The target is Activator of Hsp90 ATPase homologue 1/2-like C-terminal domain-containing protein, from Rhodobacterales.

Target sequence: MLDTKSDHDLVLVRQIAASPETVYRCWTEPELLKQFFAPAPGETVEADIDARPGGRFYTLMRFEEHGEIGGEGCVLVAEPGRRFAWTDCLGPDFRPNPNPFFSAEITFTAKDGGCEYRVVARHVDAATAQRHEEMGFQSGWGTVADQLARLAESL

Starting minibinder sequence: MEIFTISDNLKGKIKFKKISEDLYKAKIFFFGGQMLYEKPGYYNAKEKKIKVINDLGKEKIVDLSDLNLDDEEDREKLVEKIFE

Computed backbone of the complex, before any changes:
């Protein structure tokens, strides 16, 4: 199924054999998020997720060859079992950040006894979205989604 | 193993691992939106060209002949060239 998407958006879809509520929990509970968020062989060593509009979305990843890579963003939407959205364009309490990149909107829909997991990354323009795709959005978010699926299916 | 970090100030790094006399595997990393993205590549030191392979298996070849990688400004140009 191919849709014409906004040329500002990148989309990833997966079917996960766990309930929408379980997959949502993985994104919003810091100890679960830490188990899937960093692509292997990296690890998420700190996470602080306040799942409410204006809440902190903080992660710190560690990679043997890179050291620590962290960031702080803002939760935009936290609808249990249905929708979670966050952005690096804002810090906690909706404070503007100087170097915005994208907003992520994630939906969790009951389908085929499990969850249709849909990620939309929204960008300021087509050039930014194209650059993000060339950087490896599909393979990067795909690896993370596979890690998420394994975690969610084990719970 | 040789590691070549472009700059801590860039949202990208390239690291090299020697395969043979003039050929290196490259790992190209970008940081954005609290995410890390990794792309494979190859660097031919004799030709001074780096080949980056995108998610669709397509190649982008970037000529580094005019860059001095001891210079931070030129390391930043390298990252820009890879993802222009």
């Amino acid at each position: 199924m191919l849709d014409t998407k906004s040329d500002h958006d990148l989309v990833l879809v997966r079917q996960i054999a766990a309930s929408p509520e379980t997959v949502y929990r993985c994104w919003t509970e810091p100890e679960l998020l830490k188990q899937f968020f960093a692509p292997a062989p990296g690890e998420t060593v700190e996470a602080d997720i306040d799942a409410r509009p204006g809440g902190r979305f903080y992660t710190l990843m560690r990679f043997e060859e890179h050291g620590e890579i962290g960031g702080e963003g803002c939760v935009l939407v936290a609808e249990p079992g249905r929708r979670f959205a966050w952005t690096d364009c804002l810090g906690p309490d909706f404070r503007p950040n100087p170097n915005p990149f994208f907003s992520a909107e994630i939906t969790f829909t009951a389908k085929d006894g499990g969850c249709e997991y849909r990620v939309v990354a929204r960008h300021v323009d087509a050039a930014t979205a194209q650059r993000h795709e060339e950087m490896g959005f599909q393979s990067g978010w795909g690896t993370v989604a596979d890690q998420l699926a394994r975690l969610a299916e084990s719970l | 193993m040789e590691i070549f970090t472009i700059s801590d100030n860039l949202k990208g790094k390239i690291k090299f691992k020697k395969i043979s006399e003039d050929l290196y595997k490259a790992k190209i990393f970008f940081f954005g939106g609290q995410m890390l993205y990794e792309k494979p590549g190859y660097y031919n030191a004799k030709e001074k060209k780096i080949k980056v392979i995108n998610d669709l298996g397509k190649e982008k070849i970037v000529d580094l002949s005019d860059l001095n990688l001891d210079d931070e400004e030129d390391r930043e140009k390298l990252v820009e060239k890879i993802f222009e």

Every structure and every effect on binding described here is computed, and none has been measured.

We begin with the binder mutant Q34N, which scores level with the starting design, our baseline. From a binder loop, Q34 reaches the target's strands, where it hydrogen bonds to T59 and to the backbone of F57, G71 and G73. Asparagine offers the same amide on a side chain one carbon shorter. It keeps the bonds to T59 and G71, loses those to F57 and G73, stays against W86 and adds a contact with the target's F37. Part of the network therefore seems to be enough, but with nothing gained overall, Q34 stays.

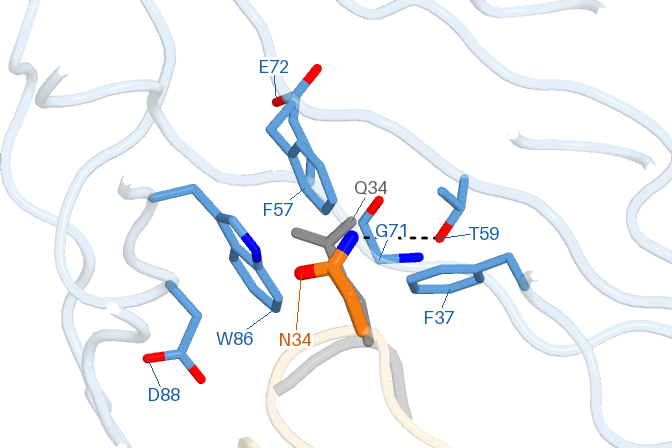
The Q34N replacement, with the old side chain in gray, the new one in orange, and target residues including F57, T59, G71 and W86 in blue. In every panel, a dashed line is a polar contact in that particular model; a bond that most other predictions lack is treated as absent in the text.

T5V, in the binder's first strand, is predicted to be tolerated, with no benefit. The replacement trades a hydroxyl for a methyl group, and neither side chain keeps up any contact with the target. Elsewhere, the binder's Y37 and F83 lose their packing against the target's W141 and E134, respectively, at no evident cost. The baseline is unchanged.

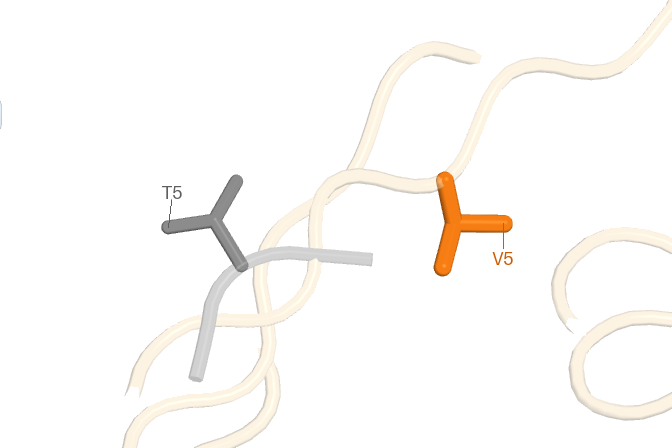
The T5V replacement, with the old binder laid onto the new pose and no target residue near enough to draw.

Next is E38I, in the binder's fourth strand, and the modelled interface neither improves nor deteriorates. The glutamate has no lasting partner on the target, whereas isoleucine rests against the target's F63. Further contacts appear elsewhere, while the binder's K15 loses its hydrogen bond to the backbone of the target's E65. Added contacts need not add up to a better design, and we keep E38.

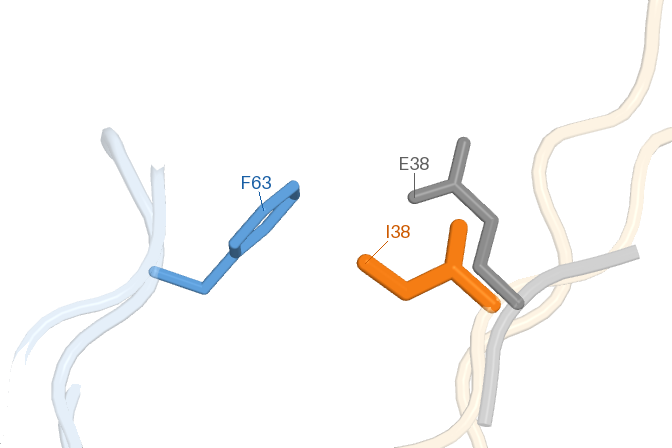
The E38I replacement beside the target's F63.

The mutant G32M also scores about the same as the baseline. This glycine, in the binder's third strand, only grazes the target's D88, F101 and F102. Methionine extends to meet F101 and M135 of the target, both chemically suitable partners, while other contacts come and go around the interface. There appears to be room for a side chain here but little reward for supplying one, so the glycine remains.

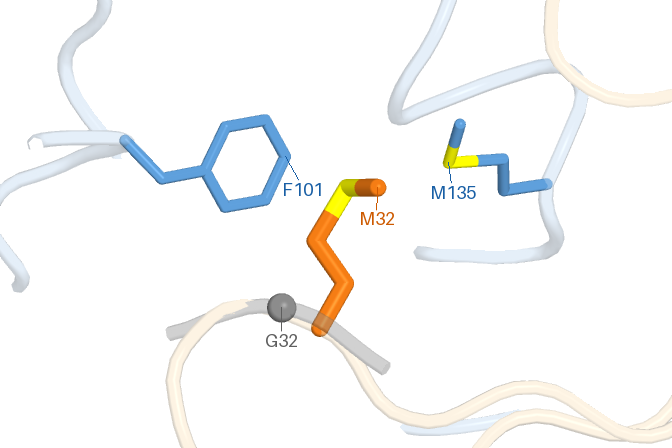
The G32M replacement with the target's F101 and M135.

Back in the binder's loop, Q34V is predicted to diminish binding. The mutant cannot be placed reliably on the target, so we have no new contacts to inspect. Valine is short, branched and unable to form side-chain hydrogen bonds. Since asparagine is tolerated here, the likely problem is the loss of the amide that bonds to the target's T59 and nearby backbone. The baseline keeps its glutamine.

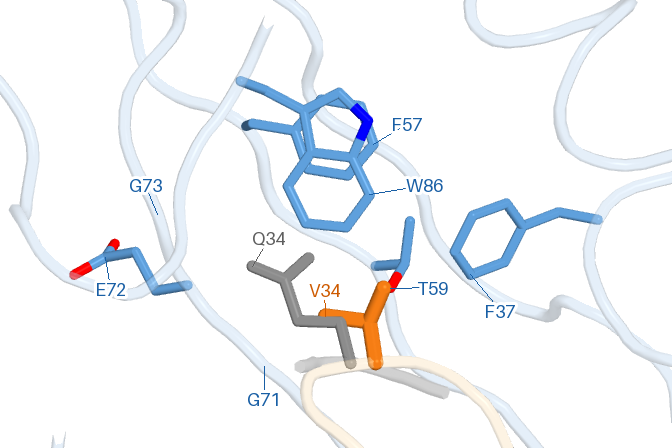
The Q34V replacement among target residues including F57, T59, G71 and G73.

Now take F83L, in the binder's helix, which is predicted to boost binding greatly. The phenylalanine lies against R131, E134 and M135 on a target helix, and the leucine retains E134 and M135. Meanwhile the binder's K39 gains a salt bridge to E134, and its K15 loses the bond to the backbone of the target's E65. One reading is that a smaller hydrophobic side chain lets this target helix settle more comfortably against the binder, bringing the charged pair together. F83L is carried forward as the new baseline.

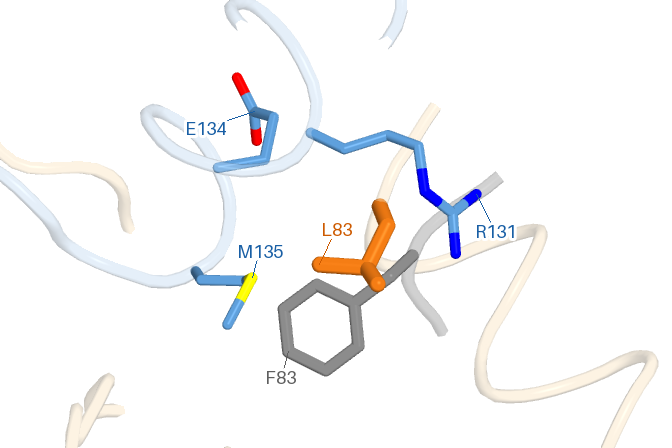
The F83L replacement with the target's R131, E134 and M135.

On that background, Y37L scores far below the baseline. From the binder's fourth strand, the tyrosine hydrogen bonds to the target's H132 and W141, and its ring nestles among those residues and M135, G136 and F137. With leucine, no dependable bound arrangement emerges. Hydrophobic character alone is apparently insufficient in this pocket, although we cannot separate the value of the ring from that of the hydroxyl, because both go at once. Y37 is retained.

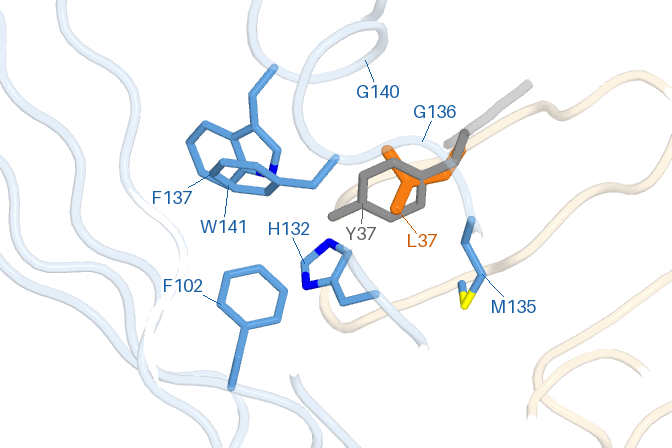
The Y37L replacement amid target residues including H132, M135, F137 and W141.

With E80D, in the binder's helix, predicted binding is essentially unchanged. The baseline's glutamate has no steady hold on the target, while the shorter aspartate forms a salt bridge with the target's R131. Elsewhere the binder's F31 loses contact with the target's H66. The two changes may offset each other, or the charge pair may be worth little, as is common where water competes for it. The replacement is not adopted.

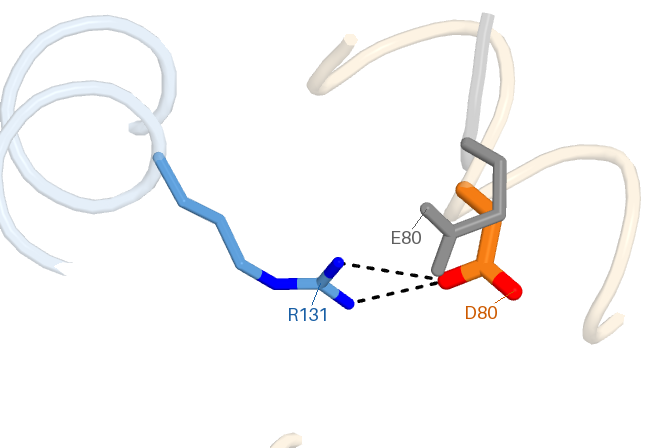
The E80D replacement next to the target's R131.

L10M, in the binder's second strand, is neither superior nor inferior by the score. Leucine touches the target's M135, and methionine does the same. These hydrophobic side chains are similar in size and seem interchangeable for this contact, so the baseline stays as it is.

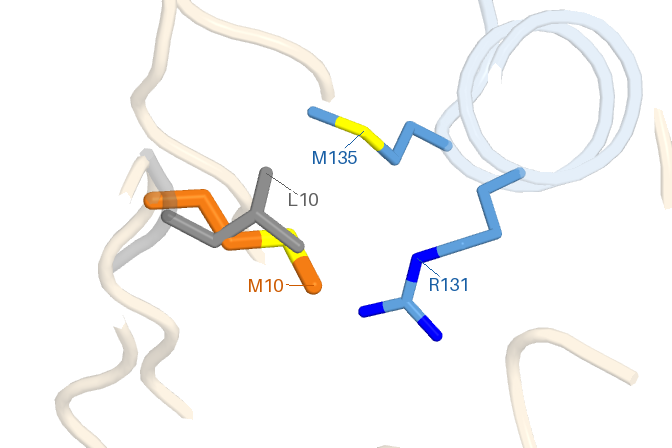
The L10M replacement with the target's R131 and M135.

We return to the binder's helix with L83E, and the modelled interface deteriorates sharply. Leucine sits against the target's E134 and M135, but the glutamate mutant yields no trustworthy model of the complex. A carboxylate in the same place would face the negative charge of E134 and the nonpolar side chain of M135, which plausibly explains the result. Taken together, phenylalanine, leucine and glutamate suggest a preference for a hydrophobic residue of moderate size. L83 stays.

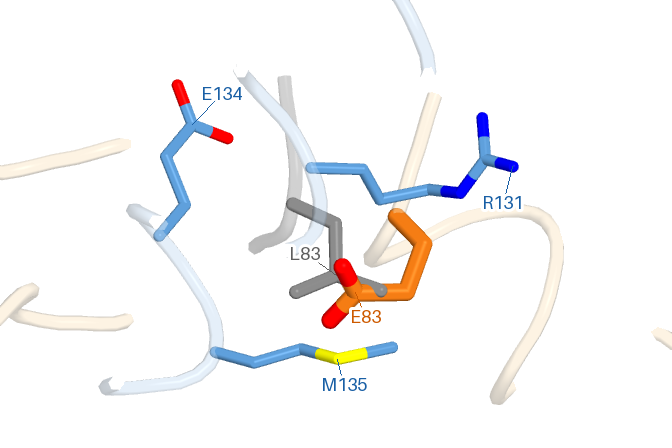
The L83E replacement with the target's R131, E134 and M135.

D8A, in a binder loop, scores on a par with the baseline. Aspartate only brushes the target's N99, as does alanine, and the binder's L10 picks up a contact with the target's R131. The negative charge seems to contribute little at this edge of the interface, and removing it brings no gain, so D8 remains.

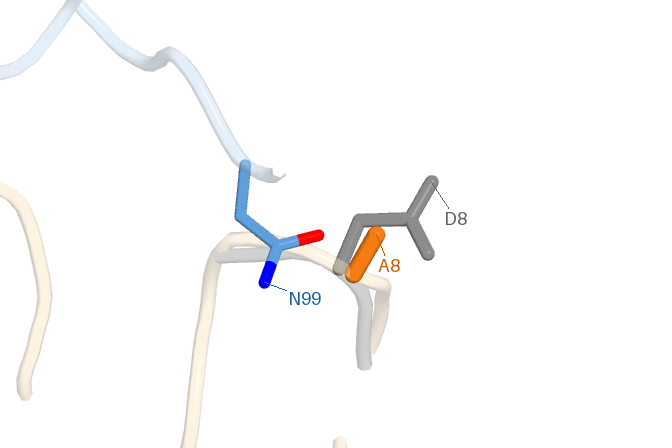
The D8A replacement near the target's N99.

At the binder's C terminus, E84S is predicted to be neutral for binding. Neither glutamate nor serine engages the target consistently in this comparison, and a new contact between the binder's K15 and the target's E65 makes no appreciable difference. Notice that a position can be this permissive right next to one as sensitive as 83. We leave E84 in place.

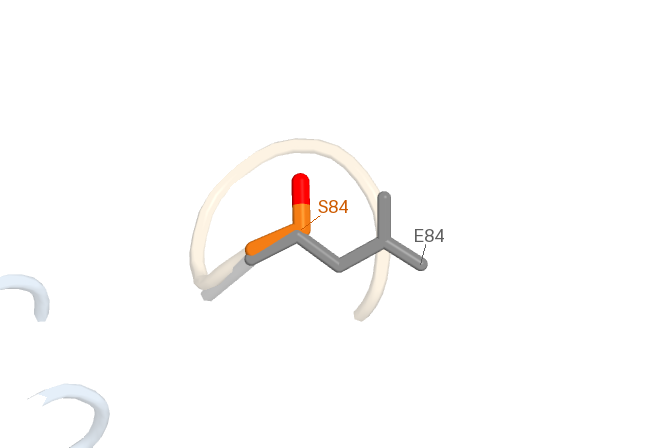
The E84S replacement, with no target residue close enough to be shown.

The mutant Q34E is inferior to the baseline by the score. Glutamate has nearly the shape of glutamine and still lies against the target's F57 and G71, with hydrogen bonds now to the backbone of E72 and G73. However, it loses the bonds to T59 and to the F57 and G71 backbone, along with the W86 contact. An amide can both donate and accept hydrogen bonds, whereas a carboxylate only accepts them and is costly to bury. A need for a neutral amide would account for all of asparagine, valine and glutamate here, and Q34 is kept.

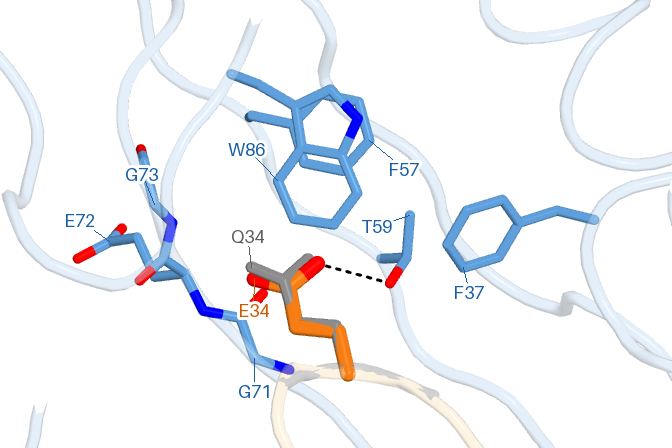
The Q34E replacement among target residues including F57, T59, G71, E72 and G73.

D8K reverses a charge in a binder loop, and the modelled interface holds steady. Like aspartate and alanine, lysine makes only glancing contact with the target's N99, although the binder's neighbouring N9 loses its contact with the target's F101. With negative, neutral and positive side chains scoring alike, charge at position 8 appears unimportant. The baseline does not change.

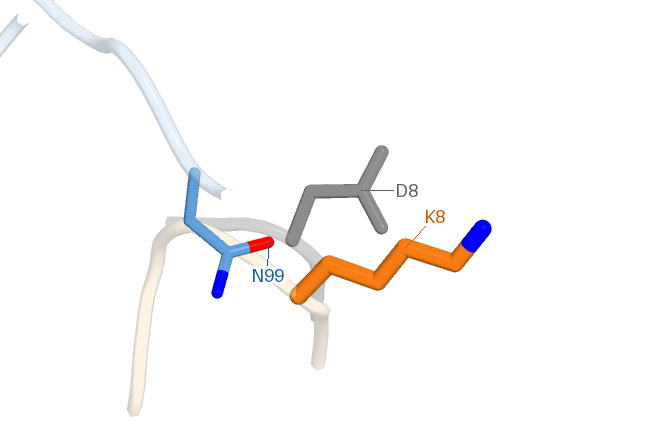
The D8K replacement near the target's N99.

G32F, in the binder's third strand, is predicted to be tolerated without being advantageous. Where glycine just skims the target's F101, the ring meets F101, F102, H132 and M135. At the same time, the binder's N9 and Q34 lose hydrogen bonds to the target's backbone at P100 and G73, respectively. As with methionine, the new packing may be offset by small disturbances elsewhere. Glycine stays.

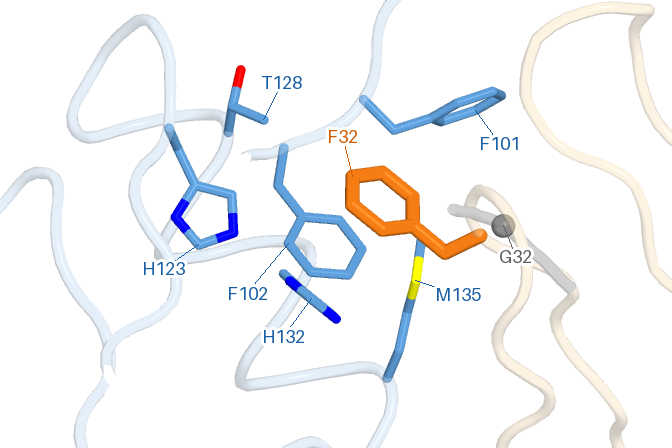
The G32F replacement with target residues including F101, F102, H132 and M135.

Now consider L56Y, in another binder loop, which scores far above the baseline. Leucine has no stable contact with the target. Tyrosine lies against E133 on the target's helix and hydrogen bonds to it, and the binder's adjacent D55 gains a contact with the target's G136. The longer side chain with its polar tip probably turns an idle position into an extra anchor, and it may steady the loop as well. L56Y joins F83L in the baseline.

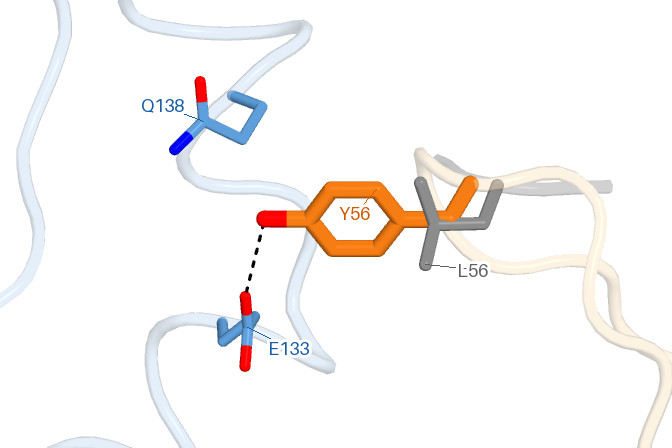
The L56Y replacement with the target's E133 and Q138.

F29W, in the binder's third strand, is predicted to be damaging. Phenylalanine rests against the target's H66. Tryptophan keeps that contact, adds a hydrogen bond to H66 and also reaches the target's E65. The contacts thus look richer and do not explain the poorer result. F29 is retained.

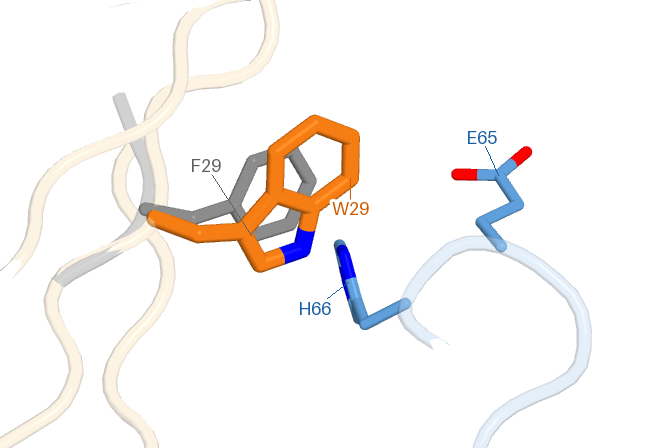
The F29W replacement beside the target's E65 and H66.

The best design overall is therefore F83L/L56Y, which scores far above the starting design and has a confidently predicted interface.

Final minibinder sequence: MEIFTISDNLKGKIKFKKISEDLYKAKIFFFGGQMLYEKPGYYNAKEKKIKVINDYGKEKIVDLSDLNLDDEEDREKLVEKILE

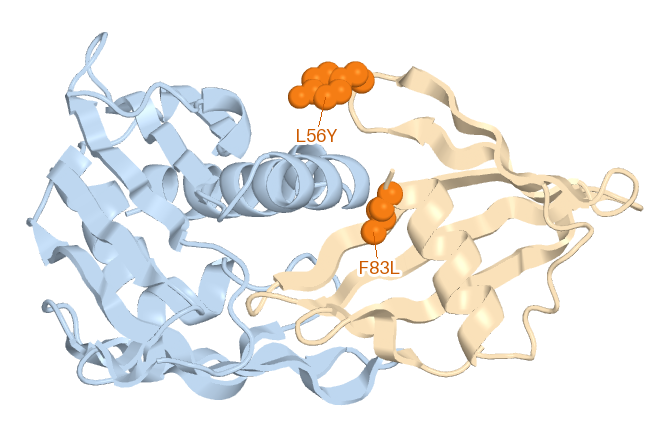
The whole final complex, with the target in pale blue, the binder in pale orange and the side chains of F83L/L56Y as orange spheres.

So what does this target want from a binder? The predictions favor keeping two anchors from the starting design. One is a neutral amide at binder position 34, glutamine or asparagine, to hydrogen bond with the target's T59 and nearby strand backbone. The other is tyrosine at 37, which fills the pocket around the target's M135 and F137 and bonds to H132 and W141.

The predicted gains come along the target's helical stretch from R131 to M135. There the models favor leucine at binder position 83, accompanied by a salt bridge from the binder's K39 to the target's E134, and tyrosine at binder position 56 to reach the target's E133. Across the interface, beside the target's H66, they prefer phenylalanine to tryptophan at binder position 29.

The replacements tried at binder positions 5, 8, 10, 32, 38, 80 and 84 make little predicted difference, even when they add contacts. What the predictions advise against is valine or glutamate at 34, tryptophan at 29 and, most strongly, leucine at 37 or glutamate at 83.